# A minibinder against a Bacteroidota nitroreductase domain protein

The target is a nitroreductase domain-containing protein from unclassified Bacteroidota.

Target sequence: MNNLFDIRYSPRALSVKKIDDNIIEDIFKVAGSAPSSYNSQPWRFLILNNSDIFYKMVYDSLSDFNKGWARNASNLIVSITRKKYEHNGADYLHSAYDLGQSVAYLTIRALEHNLYIRQMGGFDVQKLTESLNLNSNFEIITILALGYLGDVKDLEEQYQKIEKLPRSRKPLNEILIKDLNNLK

Starting binder sequence: SYEEEMARAREILAKVEAHEPKGFTPDQAERAELLRFMVKKGAYELDGPSLTEMLEDLLKEIES

This is the structural model for those sequences.
């Protein structure tokens, strides 16, 4: 099957072209449909463009590496999750797991609109948490760059080289196991 | 953590650079330059080849 899972990748060459608000809404409705422990729906997405009041704080938290390309994305998104269950106050063991499901859903839905996402872990999470004065009930997991596909030639030369690097995945027999003795 | 991964990457890069006086092939030199850029800028990948993986591959090739 030639499908979205074969097409999906995380480009750095993104376009600043504005994304229609109703497309944004559609993508995040799909994000909201993901399953979660106790139906807690712990995910929160702060979506920003370069005119939004919080944009500079998020951009400044990025590593120098990510600043070099992420400035060309239409939007930055702070992916946030709740640390504790609302219904009983207990530690939410699967909180980041549930956020990851929501992000996977929104990534595929975005691709149905010809929109691409690159997730970033290269940012100062403590600095950003403090800059945003984030409620202690929440934590930031990743920053996402969202946009239409841009032209690789618009990237600085070193990023163009990185974009050409091959991708690899572990073989199926390493990730789908039938025996716990195969866990190494 | 991001900081732990960057510390590991810097350590491996130092080992790669310790081999530089012995000479790199043109391909190895180009790869070392790219990896130096990535380390200096703080690259930390969530999709695609990791900085540590690329550094280890180059070091293994140089040491073989």
């Amino acid at each position: 099957m030639n499908n979205l899972f074969d097409i999906r990748y995380s480009p750095r060459a993104l376009s600043v072209k504005k994304i229609d608000d109703n497309i944004i809404e559609d993508i995040f409705k799909v994000a909201g449909s993901a399953p979660s422990s106790y139906n807690s729906q712990p995910w929160r997405f702060l979506i920003l463009n370069n005119s939004d009041i919080f944009y500079k704080m998020v951009y400044d938290s990025l590593s120098d590496f990510n600043k070099g390309w992420a400035r060309n994305a239409s939007n930055l998104i702070v992916s946030i999750t709740r640390k504790k269950y609302e219904h009983n106050g207990a530690d939410y063991l699967h909180s980041a797991y549930d956020l990851g499901q929501s992000v996977a859903y929104l990534t595929i839905r975005a691709l149905e609109h010809n929109l691409y996402i690159r997730q970033m872990g290269g940012f100062d999470v403590q600095k950003l948490t403090e800059s945003l004065n984030l409620n202690s009930n929440f934590e930031i997991i990743t920053i996402l760059a969202l946009g239409y596909l841009g032209d690789v030639k618009d990237l600085e030369e070193q990023y163009q080289k990185i974009e050409k690097l091959p991708r690899s995945r572990k073989p199926l027999n390493e990730i789908l196991i039938k025996d716990l003795n195969n866990l190494k | 953590s991001y900081e732990e991964e960057m510390a590991r990457a810097r350590e491996i890069l130092a080992k790669v650079e310790a081999h530089e006086p012995k000479g790199f092939t043109p391909d190895q030199a180009e790869r070392a330059e790219l990896l130096r850029f990535m380390v200096k800028k703080g690259a930390y990948e969530l999709d695609g080849p990791s900085l540590t993986e690329m550094l280890e591959d180059l070091l293994k090739e140089i040491e073989s």

Every structure and every effect on binding described here comes from computation, not measurement.

## The second helix and the stretch beyond it

Trial 1. In the binder's second helix, Leu34 packs against target Gln158, Lys161 and Ile162, and Phe37 against Phe65, Gln158, Tyr159 and Ile162. With Leu34Asp and Phe37Glu, would predicted binding get stronger?

Prediction: No, it would weaken greatly, and the binder has no reliable placement. Two carboxylates probably suit this largely nonpolar patch poorly, though their effects cannot be separated. The starting design remains the baseline, the best so far.

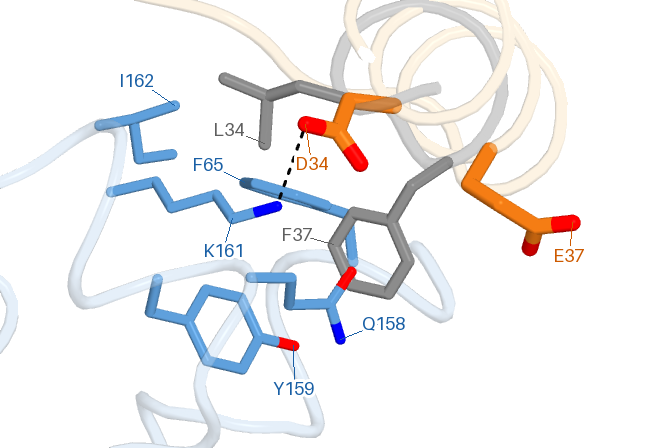
Leu34Asp and Phe37Glu beside target Phe65, Tyr159 and Ile162, with old side chains gray, new ones orange and target residues blue. Here and below, any dashes link polar atoms that lie close in one sampled model; the text follows the consensus of the predictions, so the two can differ.

Trial 2. Binder loop residue Glu45 forms salt bridges with target Arg12 and Arg118. In the binder's third helix, Met54 rests on target Leu165, while Ile62 has no lasting contact. With Glu45Asp, Met54Gln and Ile62Leu, is the binder predicted to hold on any differently?

Prediction: Yes, it loses much of its hold. Asp45 keeps both bridges, Gln54 only grazes target Leu165, and Leu62 makes no stable contact. Binder Tyr2, Leu46 and Asp47 each lose an interaction. Reduced nonpolar packing may contribute, but no single edit can be blamed.

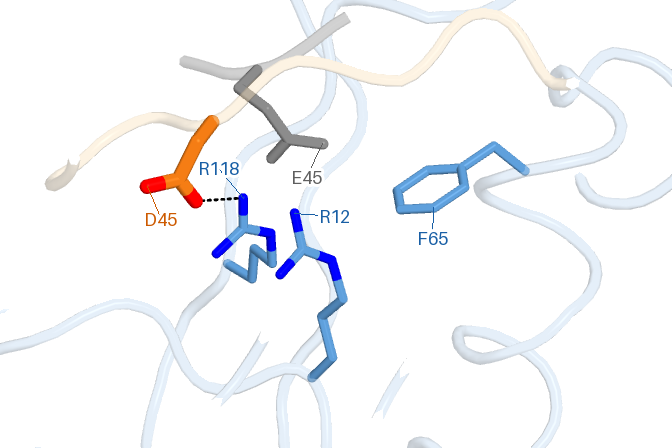
Glu45Asp with target Arg12, Phe65 and Arg118.

Trial 3. Pro49, in the binder's loop, packs against target Leu165. If only predicted gains in binding count, does Pro49Arg qualify?

Prediction: It doesn't; binding drops sharply, and no dependable pose emerges. In this version of the loop, proline's rigidity or its contact with target Leu165 may be needed.

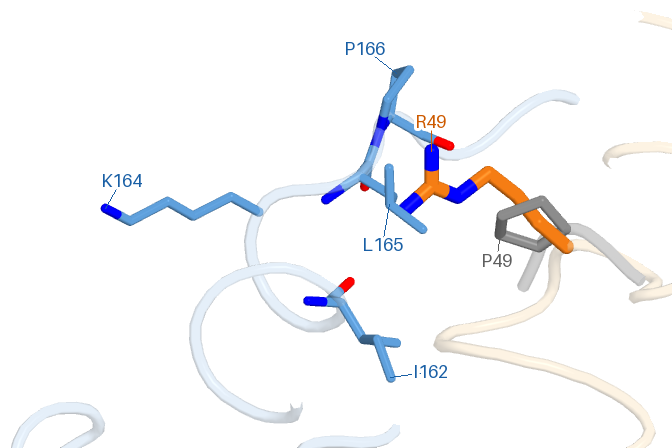
Pro49Arg laid onto the earlier design's pose, near target Ile162, Lys164, Leu165 and Pro166.

## The loop and its neighbours

Trial 4. Binder loop residue Gly48 has no consistent target contact. Does Gly48Asp hurt predicted binding?

Prediction: No, it helps. Asp48 packs against target Arg167, hydrogen-bonds to the Ser168 backbone and forms a salt bridge with Arg169, although binder Asp47 loses its backbone bond to target Arg118. A short polar side chain apparently makes use of an arginine-rich surface that glycine cannot reach. This variant becomes the baseline.

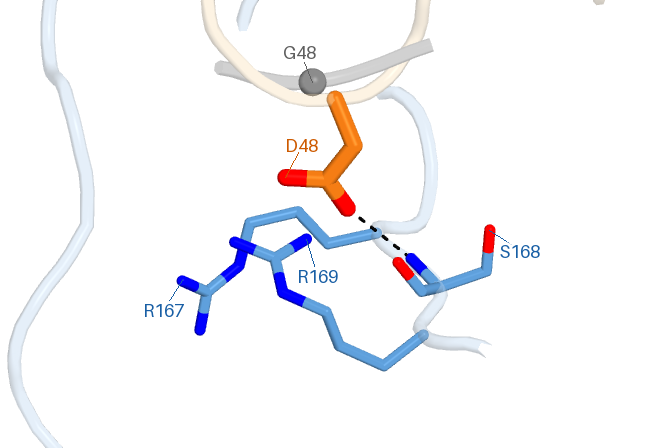
Gly48Asp with target Arg167, Ser168 and Arg169.

Trial 5. In the binder's loop, Tyr44 lies against target Gly121 and Gly122, and Leu46 against Gln119, Met120, Gly121 and Thr142. Is predicted binding impaired by Tyr44Asn with Leu46Ser?

Prediction: Yes, severely. Asn44 still touches both glycines, while Ser46 trades the leucine's packing for a hydrogen bond to the target's Gln119 backbone. That lost packing is a plausible cause, although this pair does not isolate it.

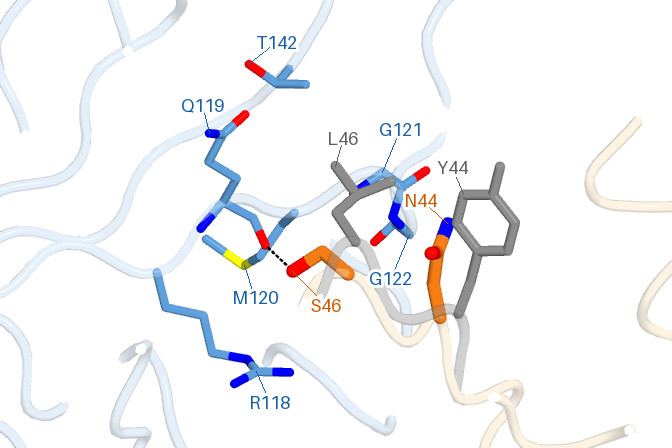
Leu46Ser and Tyr44Asn with target Gln119, Met120, Gly121, Gly122 and Thr142.

Trial 6. Binder Gly42 brushes target Ser63 and Phe65, Ala43 packs on Phe65, and Leu46 sits against Gln119, Met120, Gly121 and Thr142. Is a variant with the loop edits Gly42Tyr, Ala43Val and Leu46Ile predicted to bind worse than the baseline?

Prediction: Yes, it is worse. Tyr42 finds no lasting partner, and Val43 stays on target Phe65. Ile46 packs only against target Gln119, while its backbone bonds to Arg118. Binder Glu45 gains contacts, but Tyr2, Leu34 and Phe37 each lose one. Extra bulk may shift the loop, though the responsible edit is unclear.

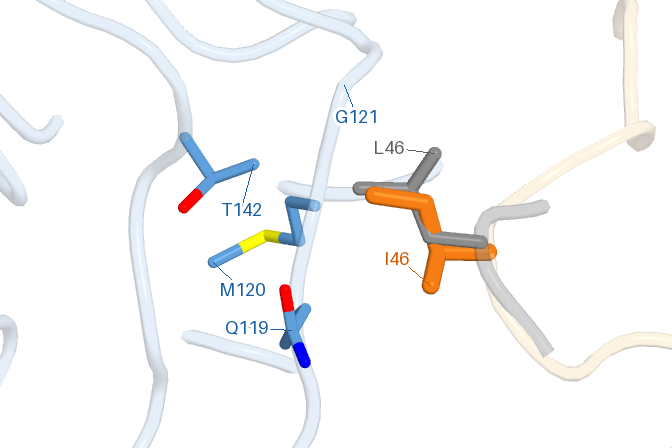
Leu46Ile with target Gln119, Met120, Gly121 and Thr142.

Trial 7. Lys41 ends the binder's second helix, packing against target Asp64 and Phe65 and sharing a backbone hydrogen bond with Phe65. With Lys41Ser, would predicted binding strengthen?

Prediction: No, it would weaken instead. Ser41 keeps both interactions with target Phe65 but no longer reaches Asp64. Binder Tyr44 and Glu45 gain contacts, while Tyr2, Leu46 and Asp48 lose some. Lysine's length, and perhaps its charge near an aspartate, seems useful here.

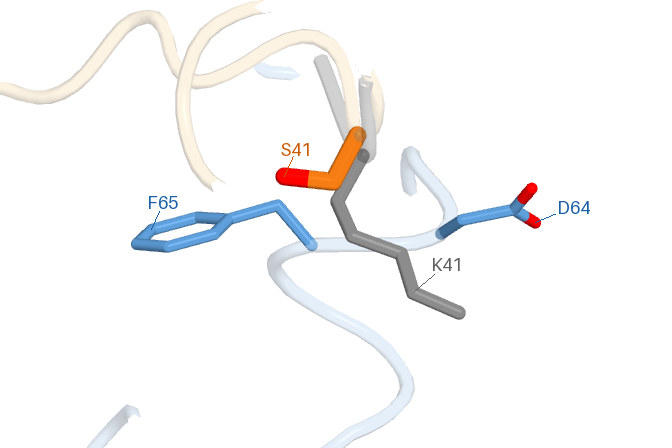
Lys41Ser with target Asp64 and Phe65.

Trial 8. Binder Phe37 nestles among target Phe65, Gln158, Tyr159 and Ile162, and binder Glu45 pairs with target Arg12 and Arg118. Do Phe37His and Glu45Pro change the predicted hold?

Prediction: Yes, the hold is far weaker, and the binder cannot be placed with confidence. Histidine is more polar than phenylalanine, while proline removes a charge and restricts the backbone. Either could be responsible.

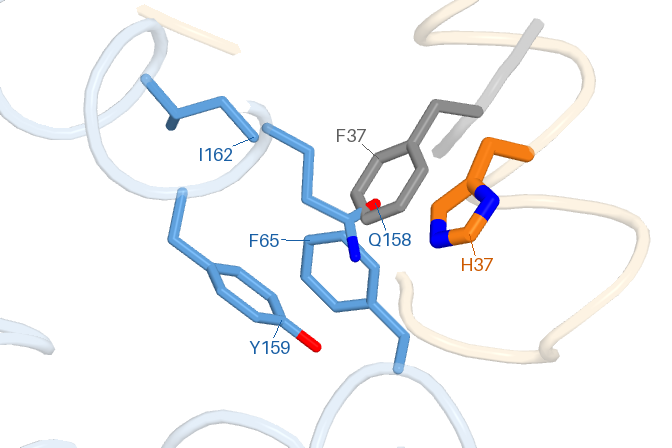
Phe37His with target Phe65, Gln158, Tyr159 and Ile162.

Trial 9. Binder Leu46 covers target Gln119, Met120, Gly121 and Thr142. If a variant must improve predicted binding to be kept, does Leu46Ser alone qualify?

Prediction: It doesn't; binding falls steeply. Ser46 again bonds to the target's Gln119 backbone without packing. Binder Asp48 gains bridges to target Arg12 and Arg118 but leaves Arg167 and Ser168. This edit is enough for a large loss without Tyr44Asn, suggesting that new polar contacts cannot replace nonpolar bulk here.

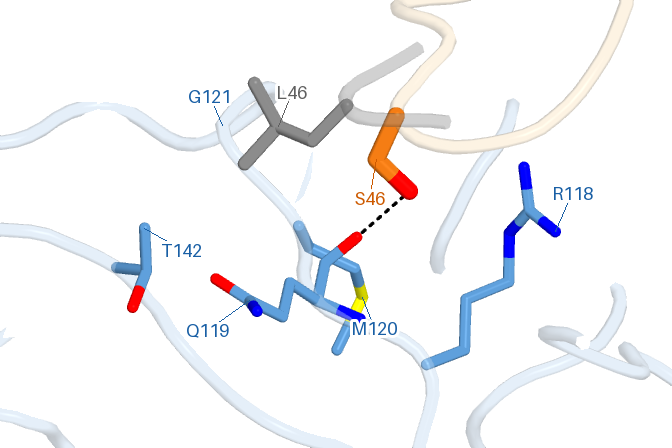
Leu46Ser with target Arg118, Gln119, Met120, Gly121 and Thr142.

Trial 10. Binder loop residue Asp47 forms salt bridges with target Arg8 and Arg169, and both packs against and hydrogen-bonds to Ser10. Does Asp47Glu hurt predicted binding?

Prediction: Yes, it hurts badly. Glu47 keeps the bridges and the hydrogen bond but loses the packing on target Ser10, and binder Tyr2 leaves target Gly122. These changes look small for such a drop. Since the charge is the same, the site probably needs aspartate's shorter reach.

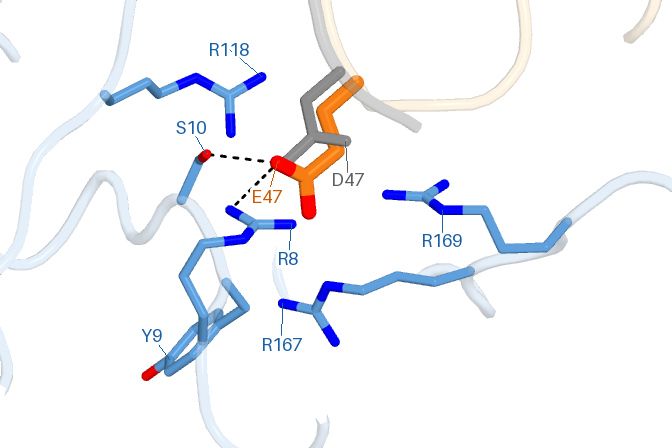
Asp47Glu with target Arg8, Ser10, Arg118 and Arg169.

Trial 11. Binder Tyr44 rests on target Gly121 and Gly122, and binder Glu45 bridges to target Arg12 and Arg118. Is predicted binding impaired by Tyr44Met with Glu45Asp?

Prediction: Yes, impaired. Met44 has no persistent contact. Asp45 turns to target Asn66, Met120, Gly121 and Gly122, while binder Asp48 takes over the two arginines. Binder Tyr2, Lys41 and Leu46 lose some packing. A flat ring may fit the glycine surface better than methionine does, but the edits are not tested apart.

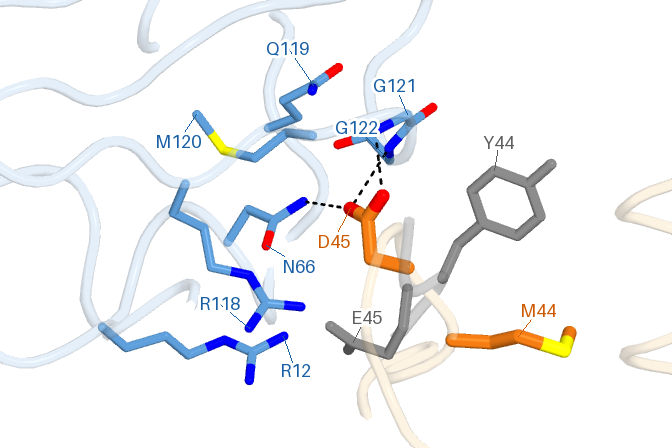
Glu45Asp and Tyr44Met with target Arg12, Asn66, Arg118, Gly121 and Gly122.

## The helices and the loop between them

Trial 12. Asp27, in the binder's second helix, makes no regular contact with the target. Is the Asp27Glu variant predicted to bind worse than the baseline?

Prediction: No, it is about equivalent. Glu27 also stays clear of the target, which probably explains why the extra length matters so little. The edit is not kept.

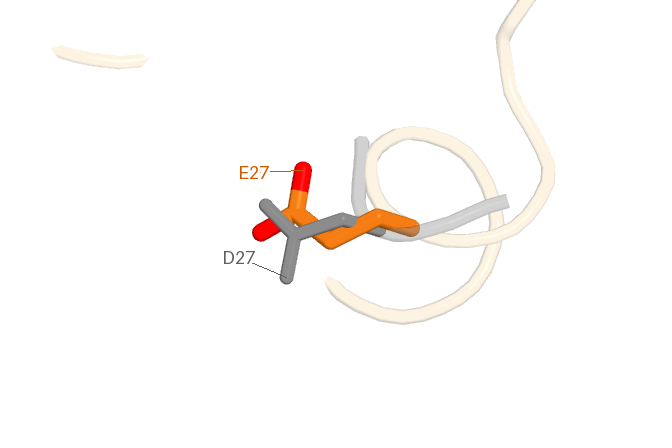
Asp27Glu, with no target residue close enough to be drawn.

Trial 13. Binder Glu45 pairs with target Arg12 and Arg118, Leu46 packs on Gln119, Met120, Gly121 and Thr142, and Asp48 engages Arg167, Ser168 and Arg169. With Glu45Gln, Leu46Ile and Asp48Asn, would predicted binding get stronger?

Prediction: Yes, it would. Gln45 hydrogen-bonds to target Arg12, and Asn48 to Arg118. Ile46 packs against target Gln119 and Met120, with a backbone bond to Arg118. Binder Tyr2 leaves target Gly122, and Pro49 and Met54 leave Leu165.

The contacts do not readily explain the gain, though removing two negative charges near binder Asp47 may ease repulsion within the loop. Leu46Ile also appears in the weaker variant of trial 6, so credit belongs to the combination. All three edits enter the baseline.

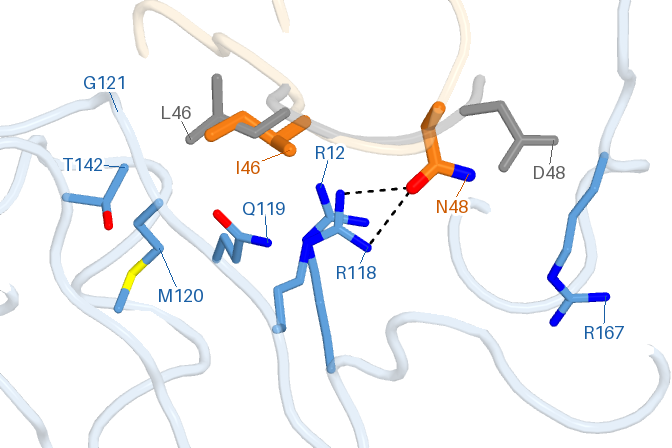
Leu46Ile and Asp48Asn with target Arg12, Arg118, Gln119, Met120 and Arg167.

Trial 14. Tyr2, in the binder's first helix, now has no steady partner, and binder Pro49 only skims target Ser168. With Tyr2Phe and Pro49Arg, does the predicted hold change?

Prediction: Yes, the binder holds on better. Phe2 packs against target Ser63 and Gly122, while Arg49 just brushes Pro166 and Ser168. The backbones of binder Lys41, Gly42 and Asp47 gain bonds to target Asp64, Ser63 and Arg169, respectively, and binder Glu30 loses a bridge to target Lys161.

Dropping the hydroxyl may let the ring settle closer, but neither edit is isolated. Pro49Arg may be tolerated here, unlike in trial 3, because the proline has already left target Leu165. Both edits join the baseline.

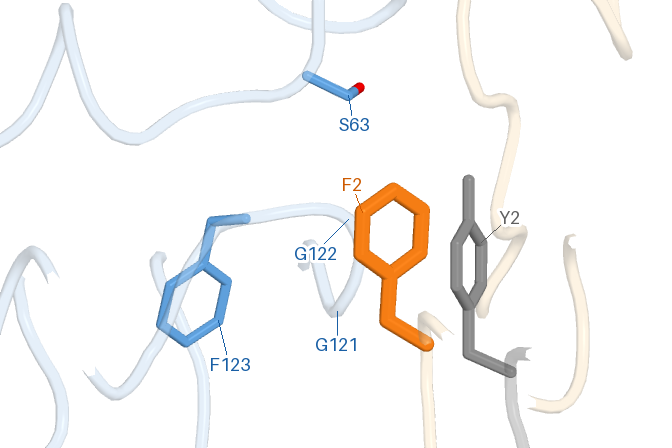
Tyr2Phe with target Ser63, Gly121, Gly122 and Phe123.

Trial 15. Binder Phe2 touches target Ser63 and Gly122, Tyr44 touches Gly121, and Asp47 engages Arg8, Ser10 and Arg169. Does the combination of Phe2Ala, Tyr44Met and Asp47Lys qualify as a predicted improvement?

Prediction: It doesn't; binding goes far down, with no trustworthy pose. Lysine would bring a positive charge to two target arginines, a likely source of repulsion, but two aromatic rings are removed as well.

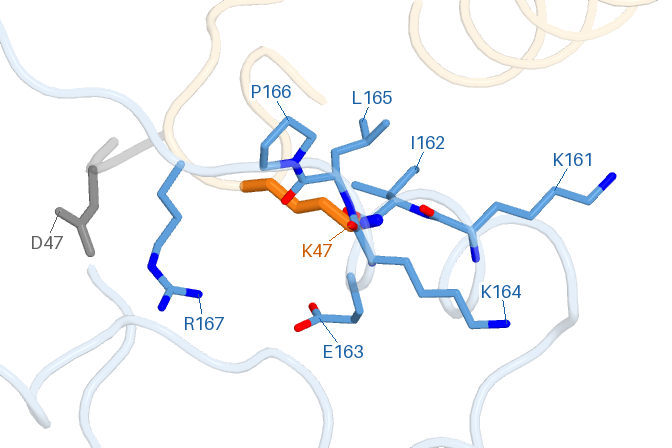
Asp47Lys laid onto the earlier design's pose, with target residues Lys161 through Arg167.

Trial 16. Met38, in the binder's second helix, packs against target Ile162. Does Met38Trp hurt predicted binding?

Prediction: Yes, greatly, and the binder's position becomes uncertain. The large, rigid indole probably cannot fit where the flexible methionine does.

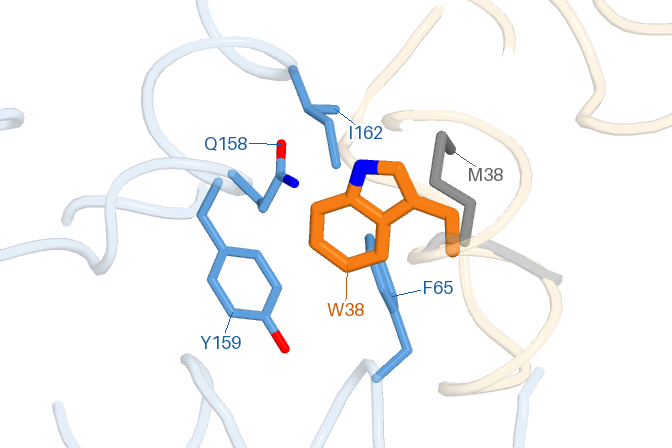
Met38Trp laid onto the earlier design's pose, near target Phe65, Gln158, Tyr159 and Ile162.

Trial 17. Binder Ala43 sits on target Phe65, and binder Arg49 lightly touches target Pro166 and Ser168. Is predicted binding impaired by Ala43Tyr with Arg49His?

Prediction: Yes, impaired. Tyr43 stays on target Phe65, His49 hydrogen-bonds to Ser168, and binder Gln45 gains contacts. However, binder Phe2 and Gly42 lose target Ser63, and Lys41 loses its backbone bond to Asp64. Bulk at position 43 may displace this segment, though His49 could also contribute.

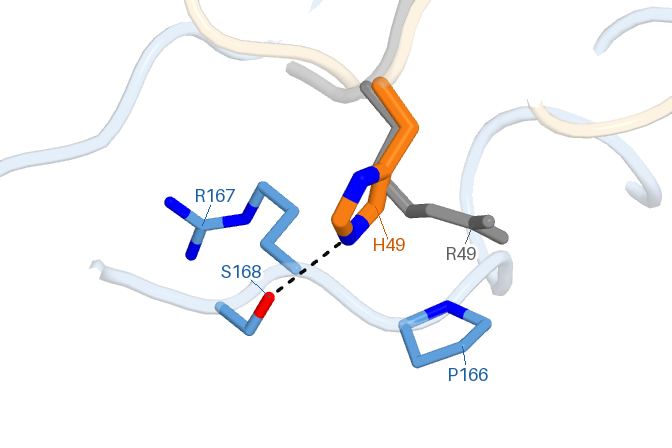
Arg49His with target Pro166, Arg167 and Ser168.

## The whole interface

The best design is the one from trial 14, carrying Tyr2Phe, Glu45Gln, Leu46Ile, Gly48Asn and Pro49Arg. It is predicted to bind far better than the start, with a confidently modelled interface.

Final binder sequence: SFEEEMARAREILAKVEAHEPKGFTPDQAERAELLRFMVKKGAYQIDNRSLTEMLEDLLKEIES

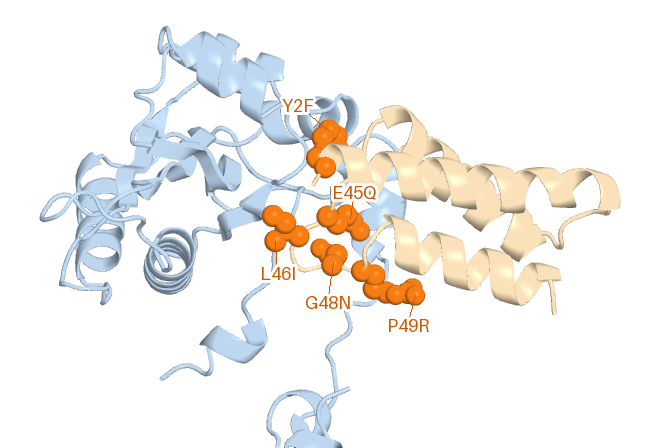
The whole final complex, with the target pale blue, the binder pale orange and side chains that differ from the start as orange spheres.

On the binder's second helix, the predictions favor nonpolar Leu34, Phe37 and Met38 against the patch around target Ile162, and a long Lys41 beside target Asp64 and Phe65. They disfavor acids at 34 and 37 together, tryptophan at 38 and serine at 41.

In the loop, they favor Asp47 between target Arg8, Ser10 and Arg169, where even glutamate fares poorly, and leucine or isoleucine rather than serine at 46, against target Gln119 and Met120. Small residues at 42 and 43, tyrosine at 44 and phenylalanine at 2 appear to suit the surface around target Ser63, Phe65, Gly121 and Gly122, though that evidence comes from combined edits.

Positions 45 and 48 do well with polar side chains that reach target arginines, and the best design uses neutral amides at both. Arginine at 49 is best avoided unless the surrounding design accommodates it. Throughout, the predictions favor preserving close fit over adding polar contacts at the cost of packing.